# Side-chain swaps in a nanobody designed against ArsD

The starting design was a 125-residue nanobody set against a strand and the neighbouring helices of ArsD, an arsenical resistance operon repressor from Lentisphaerota. All structures and outcomes described here were computed, and none was tested experimentally.

Target sequence: MKTLKIYDPPMCCSTGVCGPSVNSELVSFAGTVNGLKKAGINVERYNLSQQPQAFVMNPEVQRFLKEKGQQGLPIIFFNDDVAFEGRYPSRQELLDIVNIDSFPSENCKCKEGSKCCSGN

Starting design: EVQLVESGGGLVQPGGSLRLSCAASGVTFDYNTMGWFRQAPGKGREFVATHSRGYVTDRTNYADSVKGRFTISRDNAGNSVYLQMNSLRAEDTAVYYCLFRPPRGASSPGPYQYWGQGTQVTVSS

Predicted complex (target, then binder):
């Protein structure tokens, strides 16, 4: 089962996309995470101000904070391996990680809308 | 400029053993994942084993088909990964590819994963 665990710096809400001040990077990241949830990826997301217990309960995060401090956040795990730290991944970066155990299909050189690239 | 060099492949009889090695150069990450995938003729690449270094614990994962027969390990410096393959079977015949996956961070440019060129393992009487 594919699991993404996201440990954010202190935030006013679970995505950091709240109130009148909007960070476009966080908006893009939240959208990508939502797409992964809809695609069946198990996602756990915590921030230090609202879910501090989650940080305490994960020994890997405890050690990370001891070594790097909270300014080293975010830290993101994929299947319990560290995947990103110190910045948010782009959409493509996140997609590449969640597909790590698959190779590209044999060459499929199709234009958009072609049946040979439609999946299944 | 990460490079992966596999070695230790060869021809072995069923029930025999081989030890694969993969040395990574051009890397200095404290934590990363290294491991092995294999590709048999006419099949896709399949997962064999991984060794992940974390902040507190290292973790190993194995494909069900190799559990109890294969053991992945890493040298103390962390730049080489080994696959001890015991009780080899004909179905283990494949090209074995080394995998290296560093974490991505502000100072970690480059691809999300690196592959070696492969080493052939042939199990045949």
């Amino acid at each position: 089962m594919k699991t993404l665990k996201i440990y954010d710096p202190p935030m006013c809400c679970s995505t950091g996309v709240c109130g009148p001040s909007v960070n476009s990077e966080l908006v893009s990241f939240a959208g990508t995470v939502n797409g992964l949830k809809k695609a069946g990826i198990n996602v756990e997301r915590y921030n230090l101000s609202q879910q501090p217990q989650a940080f305490v309960m994960n020994p890997e995060v405890q050690r990370f904070l001891k070594e790097k401090g909270q300014q080293g956040l975010p830290i993101i795990f994929f299947n319990d391996d560290v995947a990103f730290e110190g910045r948010y991944p782009s959409r493509q970066e996140l997609l590449d990680i969640v597909n790590i155990d698959s190779f590209p299909s044999e060459n499929c050189k199709c234009k958009e809308g072609s049946k040979c690239c439609s999946g299944n | 400029e990460v490079q992966l060099v596999e070695s230790g492949g060869g021809l072995v009889q069923p029930g025999g053993s081989l030890r694969l090695s993969c040395a990574a150069s051009g890397v200095t990450f404290d934590y990363n994942t290294m491991g092995w995938f294999r590709q048999a003729p006419g099949k896709g690449r399949e997962f064999v084993a991984t060794h992940s270094r974390g902040y507190v614990t290292d973790r190993t994962n194995y494909a069900d088909s190799v559990k109890g027969r294969f053991t992945i390990s890493r040298d103390n410096a962390g730049n080489s990964v080994y696959l001890q393959m015991n009780s080899l079977r004909a179905e283990d015949t494949a090209v074995y590819y080394c995998l290296f996956r560093p974490p991505r961070g502000a100072s970690s440019p480059g691809p999300y994963q690196y592959w070696g060129q492969g080493t052939q393992v042939t199990v045949s009487s």

Numbering runs sequentially along each chain, not by an antibody scheme. Of the binder's loops, CDR2 lay against the target helix bearing Glu60 and Arg63 and reached the acidic pair Asp80 and Asp81. CDR3 followed the target strand from Val82 to Glu85, with CDR1 alongside, while the framework met target Asp101 and Phe103.

## Arginine 104 to tyrosine, glycine 105 to tryptophan

Binder Arg104 paired its backbone with target Ala83 and Glu85, and the backbone of binder Gly105 hydrogen-bonded to target Arg87. The swaps were predicted to weaken binding, leaving the starting design as the current lead. The variant could not be placed reliably, perhaps because adjacent bulky rings disturbed the strand pairing.

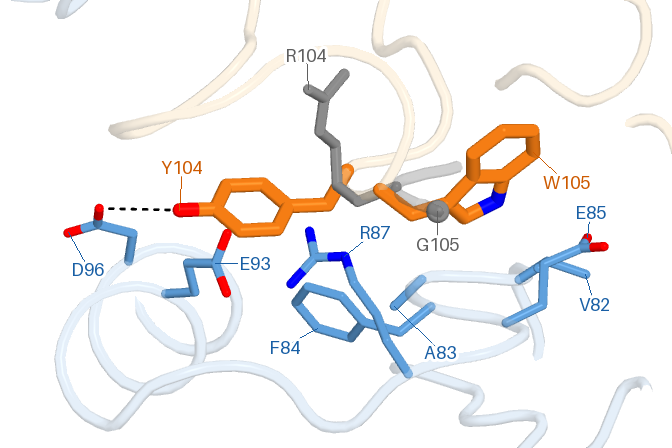
Arginine 104 to tyrosine and glycine 105 to tryptophan, with old side chains gray, new ones orange, and target residues including Phe84 and Arg87 blue. These views use one predicted model apiece and draw its polar contacts as dashes; the text goes by what most predictions agree on, which may be fewer bonds.

## Proline 103 to isoleucine, serine 107 to tyrosine

In CDR3, Pro103 rested on target Val82, while Ser107 had no lasting partner. This design was predicted to strengthen binding and became the current lead. The isoleucine lay against target Val82 and Glu85, and the tyrosine against Lys68, Glu85 and Gly86. The larger side chains probably buried more of this surface, although their contributions could not be separated.

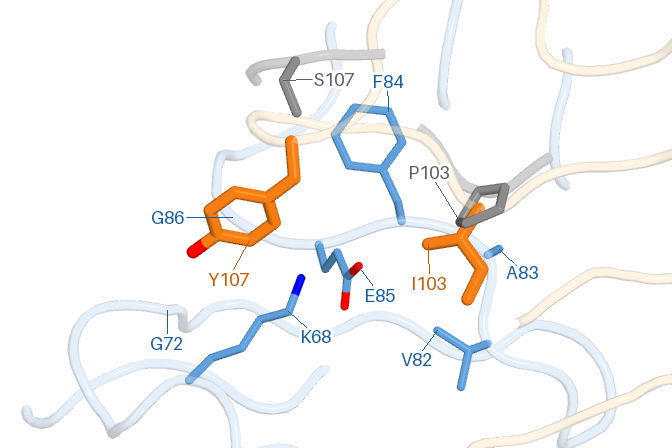
Proline 103 to isoleucine and serine 107 to tyrosine, with target Lys68, Val82, Glu85 and Gly86.

## Proline 111 to lysine

Binder Pro111, in CDR3, made no persistent contact with ArsD. Predicted binding strengthened, and the swap was kept. The lysine found no partner either, but binder Arg104 gained a salt bridge to target Glu93, and binder Tyr107 a hydrogen bond to the backbone of target Gly72. Removing the rigid proline may have let the loop settle differently.

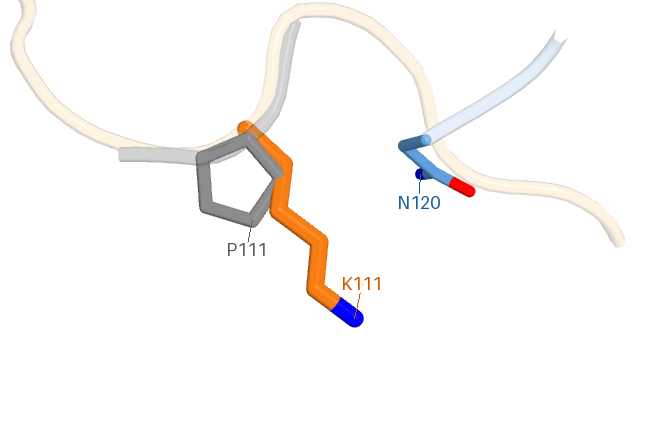
Proline 111 to lysine near target Asn120, with the old binder laid onto the new pose.

## Isoleucine 103 to asparagine, tyrosine 107 to threonine

Binder Ile103 touched target Val82, Phe84 and Glu85, while binder Tyr107 engaged target Gly72, Glu85 and Gly86. The pair weakened predicted binding and was dropped. Both new residues only grazed the target, the binder shifted, and its Arg104 lost the backbone pairing. Smaller polar side chains apparently held the loop less well against the strand.

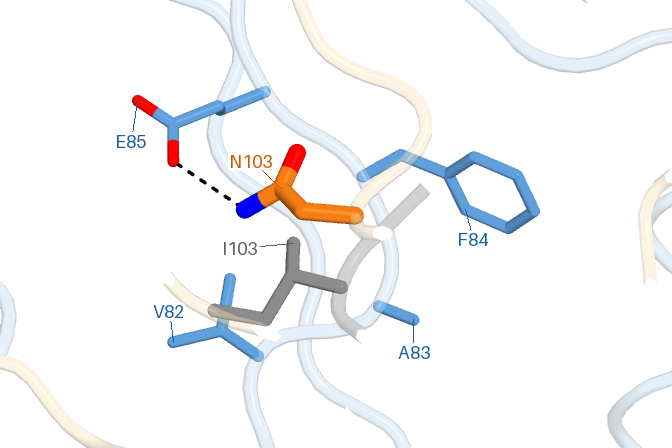
Isoleucine 103 to asparagine beside target Val82 through Glu85.

## Valine 56 to threonine, tyrosine 107 to threonine

Val56 of CDR2 sat on target Pro59, Glu60 and Arg63, and binder Tyr107 covered target Glu85 and Gly86. Binding was predicted to weaken sharply, so the current lead stood. Binder Thr56 added a hydrogen bond to target Glu60 but left Arg63, while binder Thr107 had no stable contact. The new bond probably could not repay the lost packing.

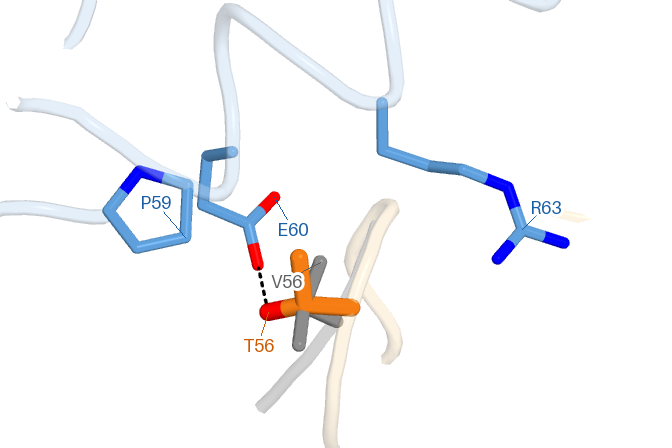
Valine 56 to threonine with target Pro59, Glu60 and Arg63.

## Threonine 33 to tyrosine, tyrosine 55 to phenylalanine

Thr33 of CDR1 brushed target Asp81. Tyr55 of CDR2 lay between the target's Glu60 helix and Val82, hydrogen-bonding to Glu85. The swaps greatly weakened predicted binding and were discarded. No reliable pose emerged, so crowding by the new tyrosine and loss of the old one's hydroxyl remained only possible causes.

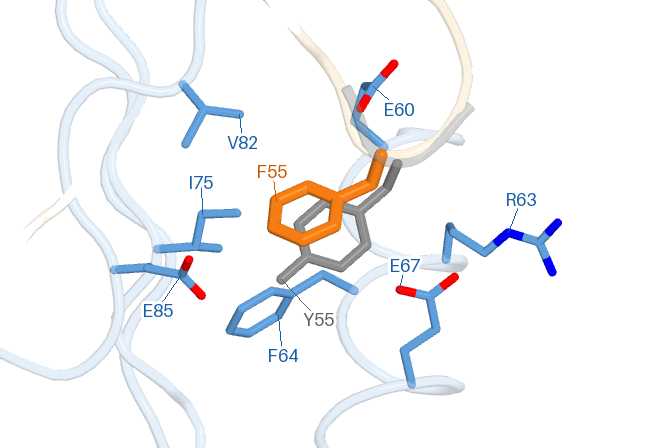
Tyrosine 55 to phenylalanine among target Glu60, Arg63, Phe64, Val82 and Glu85.

## Threonine 33 to valine, tyrosine 107 to proline

Binder Thr33 lay just within reach of target Asp81, and binder Tyr107 spanned target Gly72, Glu85 and Gly86. A large weakening of binding was predicted, and neither swap was kept. Neither new residue held a contact, the pose moved, and binder Arg104 lost its backbone bond to target Ala83. Proline may have distorted CDR3 besides removing the aromatic ring.

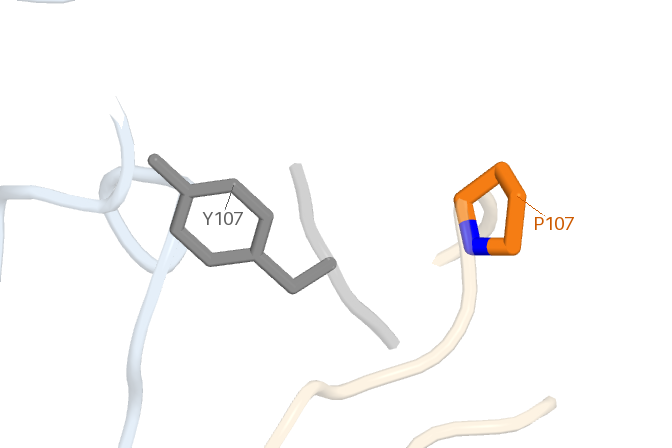
Tyrosine 107 to proline, with the old binder superposed on the new pose.

## Threonine 57 to aspartate, arginine 59 to lysine

The backbone of binder Thr57 bonded to target Glu60. Binder Arg59 bonded to the backbone of target Asn79, leaned on Asp80 and formed a salt bridge with Asp81. Computed binding weakened greatly, leaving the current lead in place. In a shifted pose, the aspartate kept its backbone bond, but the lysine bonded only to the backbone of target Asp80. Lysine probably could not replace arginine's broad guanidinium group, and aspartate may have been repelled by target Glu60.

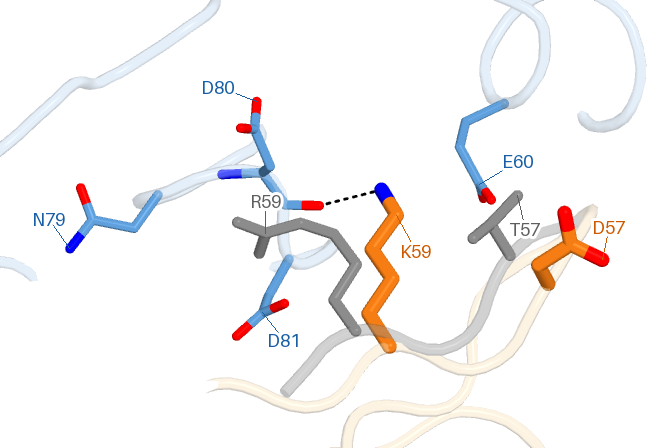
Arginine 59 to lysine and threonine 57 to aspartate, with target Glu60, Asn79, Asp80 and Asp81.

## Arginine 104 to valine, glutamine 113 to asparagine

Binder Arg104 touched target Phe84 and paired with Glu93, but sat near the like-charged Arg87. Binder Gln113 skimmed target Ile100, Ser102 and Asn120. The swaps were predicted to strengthen binding and were carried forward. Valine preserved the backbone pairing and the contact with target Phe84, while asparagine bonded to the backbone of target Asp96. That bond, relief of repulsion and valine's preference for strands may together have outweighed the lost salt bridge.

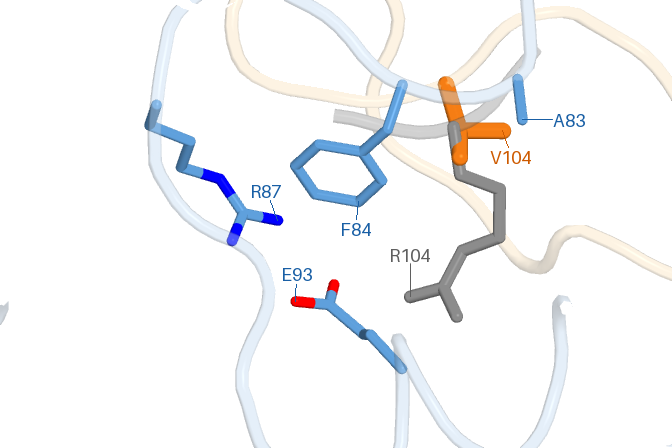
Arginine 104 to valine with target Ala83, Phe84, Arg87 and Glu93.

## Tyrosine 107 to aspartate

Binder Tyr107 now nestled against target Phe64, Lys68, Glu85 and Gly86, still bonded to Gly72. This single swap weakened predicted binding and was not retained. Aspartate made only a glancing contact with target Lys68, suggesting that an opposite charge was no substitute for the ring and its hydroxyl.

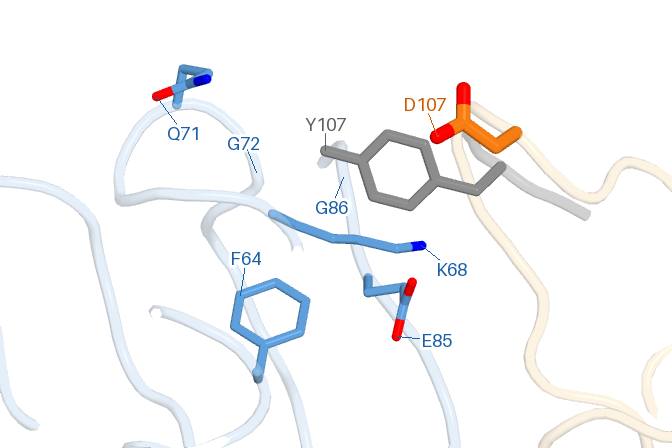
Tyrosine 107 to aspartate among target Phe64, Lys68, Gly72, Glu85 and Gly86.

## Isoleucine 103 to histidine, tyrosine 107 to leucine

Binder Ile103 covered target Val82 and Glu85, and binder Tyr107 occupied its site beside target Phe64. Binding was predicted to weaken, and the current lead remained. Histidine made backbone bonds to target Phe84 and Glu85, but the pose shifted, binder Val104 lost its bond to target Ala83, and leucine found no steady partner. The strand pairing appeared to have slipped out of register.

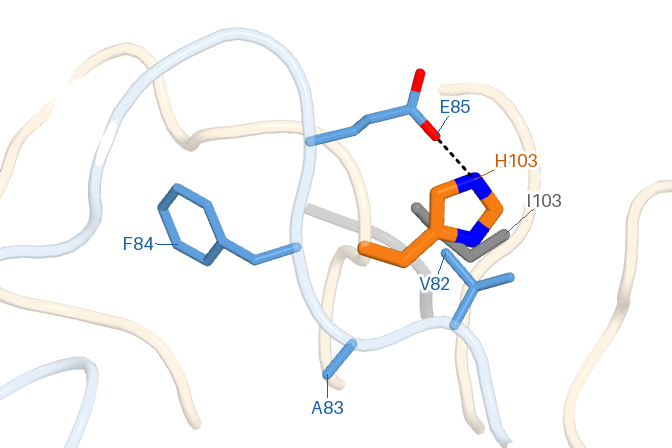
Isoleucine 103 to histidine along target Val82 through Glu85.

## Tyrosine 107 to proline, tyrosine 112 to serine

Binder Tyr107 lay against target Phe64, Lys68, Glu85 and Gly86, and binder Tyr112 against target Ala83 and Ile97. Replacing both severely weakened predicted binding, and the design was set aside. Proline held no contact, while serine touched target Asp96 and bonded to the backbone of Glu93. The loss of aromatic packing was the likely cost.

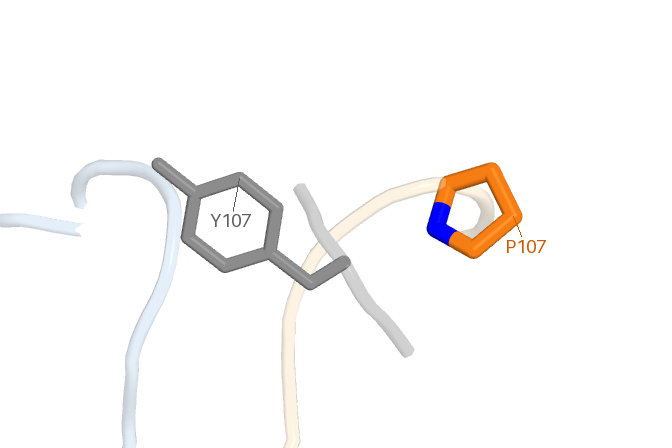
Tyrosine 107 to proline, with the old binder overlaid on the new pose.

## Aspartate 30 to serine, asparagine 32 to glycine

Neither Asp30 nor Asn32 of CDR1 touched the target consistently. The swaps strengthened predicted binding, and this design became the current lead. The new residues also stayed off the interface, although binder Arg101 gained packing against target Ile97. The contacts did not clearly explain the result.

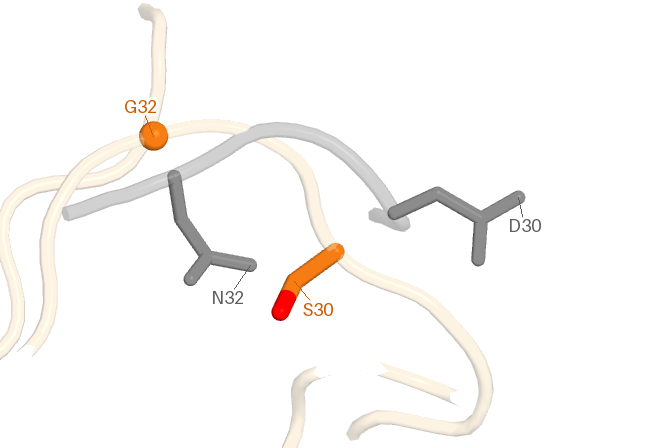
Aspartate 30 to serine and asparagine 32 to glycine, with no target residue near enough to draw.

## Arginine 59 to histidine, tyrosine 112 to glycine

Binder Arg59 engaged target Asn79, Asp80 and Asp81, while binder Tyr112 rested on target Ala83 and Ile97. The design was predicted to weaken binding greatly and was dropped. Histidine offered target Asp81 a hydrogen bond in place of the salt bridge, glycine had no lasting contact, and binder Arg101 let go of target Asp96 and Ile97. Losses in both charge pairing and packing probably contributed.

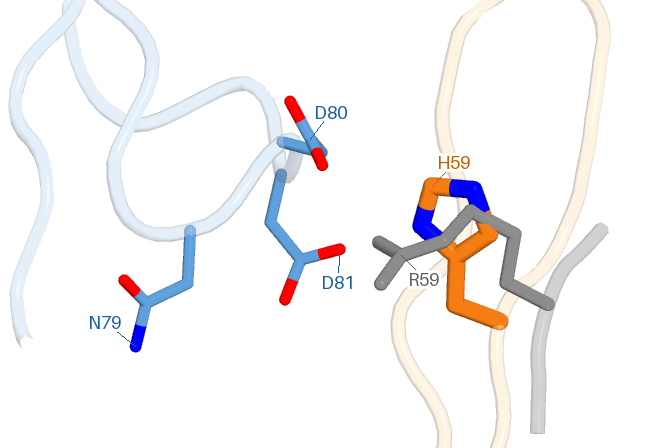
Arginine 59 to histidine beside target Asn79, Asp80 and Asp81.

## Arginine 59 to serine, proline 102 to asparagine

Binder Arg59 held the target's acidic pair, whereas binder Pro102 only brushed target Ala83. Modelled binding weakened steeply, and the current lead was unchanged. Serine lost the arginine's contacts, asparagine merely grazed target Val82 and Ala83, and the binder moved. Serine was presumably too short, though removing the proline may also have loosened CDR3.

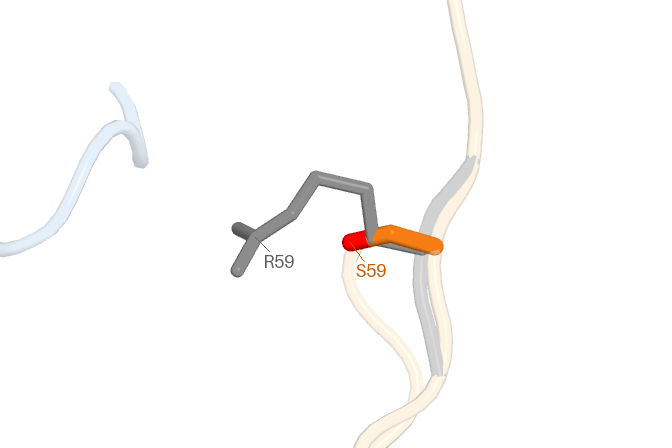
Arginine 59 to serine, with the old binder laid onto the new pose.

## Tyrosine 112 to leucine, asparagine 113 to lysine

Binder Tyr112 touched target Ala83 and Ile97, and binder Asn113 bonded to the backbone of target Asp96. These swaps were predicted to weaken binding and were not kept. Leucine met target Phe84, Glu93, Asp96 and Ile97, while lysine hydrogen-bonded to target Asn99 and Ser102. Since both found partners, the contacts gave no clear reason for the decline.

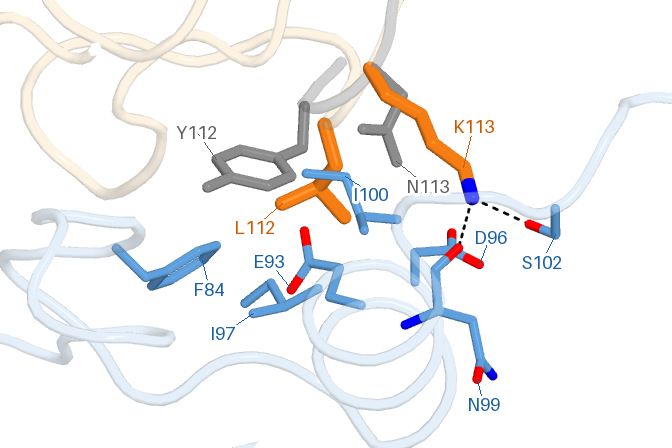
Tyrosine 112 to leucine and asparagine 113 to lysine, with target Phe84, Asp96, Ile97, Asn99 and Ser102.

## Threonine 33 to tyrosine, tyrosine 112 to tryptophan

Binder Thr33 hydrogen-bonded to target Asp81, and binder Tyr112 lay on target Ala83 and Ile97. Predicted binding weakened greatly, so the current lead stood. The new tyrosine traded that bond for contact with target Ile100, tryptophan sat on target Glu93 and Ile97, and binder Asn113 lost its bond to target Asp96. The larger rings may not have fitted the original sites.

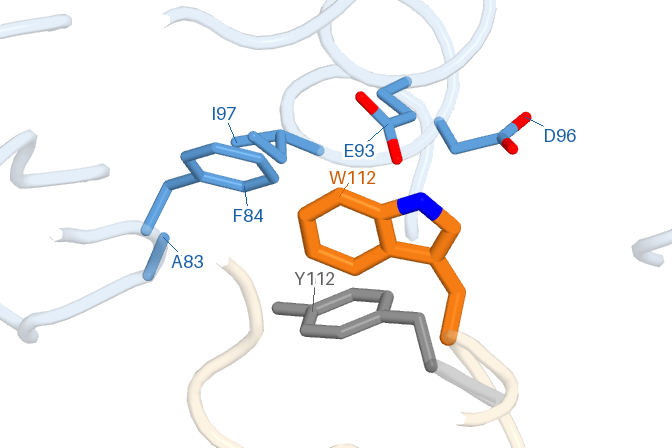
Tyrosine 112 to tryptophan with target Ala83, Glu93 and Ile97, the old binder overlaid on the new pose.

## The final design and the preferences of ArsD

The best design carried aspartate 30 to serine, asparagine 32 to glycine, proline 103 to isoleucine, arginine 104 to valine, serine 107 to tyrosine, proline 111 to lysine and glutamine 113 to asparagine. It was predicted to bind far more strongly than the starting design, through a confidently modelled interface.

Final design: EVQLVESGGGLVQPGGSLRLSCAASGVTFSYGTMGWFRQAPGKGREFVATHSRGYVTDRTNYADSVKGRFTISRDNAGNSVYLQMNSLRAEDTAVYYCLFRPIVGAYSPGKYNYWGQGTQVTVSS

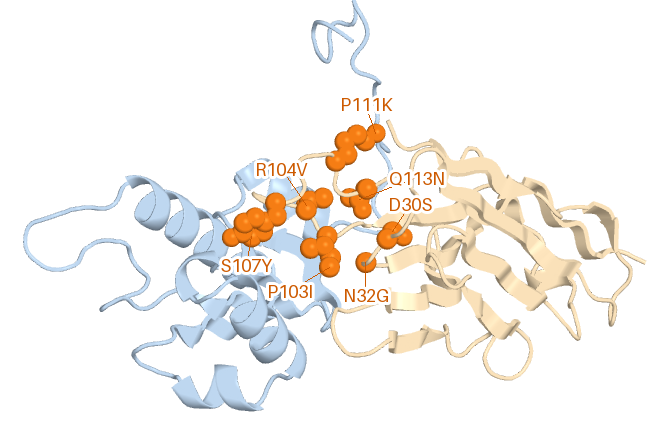
The final complex, with the target pale blue, the binder pale orange and side chains that differ from the start as orange spheres.

The predictions favored a CDR3 paired with the target strand at Ala83 and Glu85 through the backbones of binder Val104 and Ala106, with branched hydrophobic side chains at binder positions 103 and 104. They favored tyrosine at binder position 107, which packed by target Phe64 and Lys68 and bonded to Gly72. Binder Tyr112, Asn113 and Arg101 held the target helix at Asp96 and Ile97, while the framework covered target Ile100 and Phe103.

At target Asp81, the preferred partners were binder Arg59 and the small hydroxyl-bearing Thr33 and Ser52. Binder Tyr55, Val56 and Thr57 supplied packing and backbone bonds around target Glu60. Most of these preferences rested on paired swaps, and some on contacts alone. Within that limit, the predictions argued against replacing the binder's Arg59, Tyr107 or Tyr112, putting polar side chains at its position 103, or adding bulky rings at its positions 33, 104 and 105.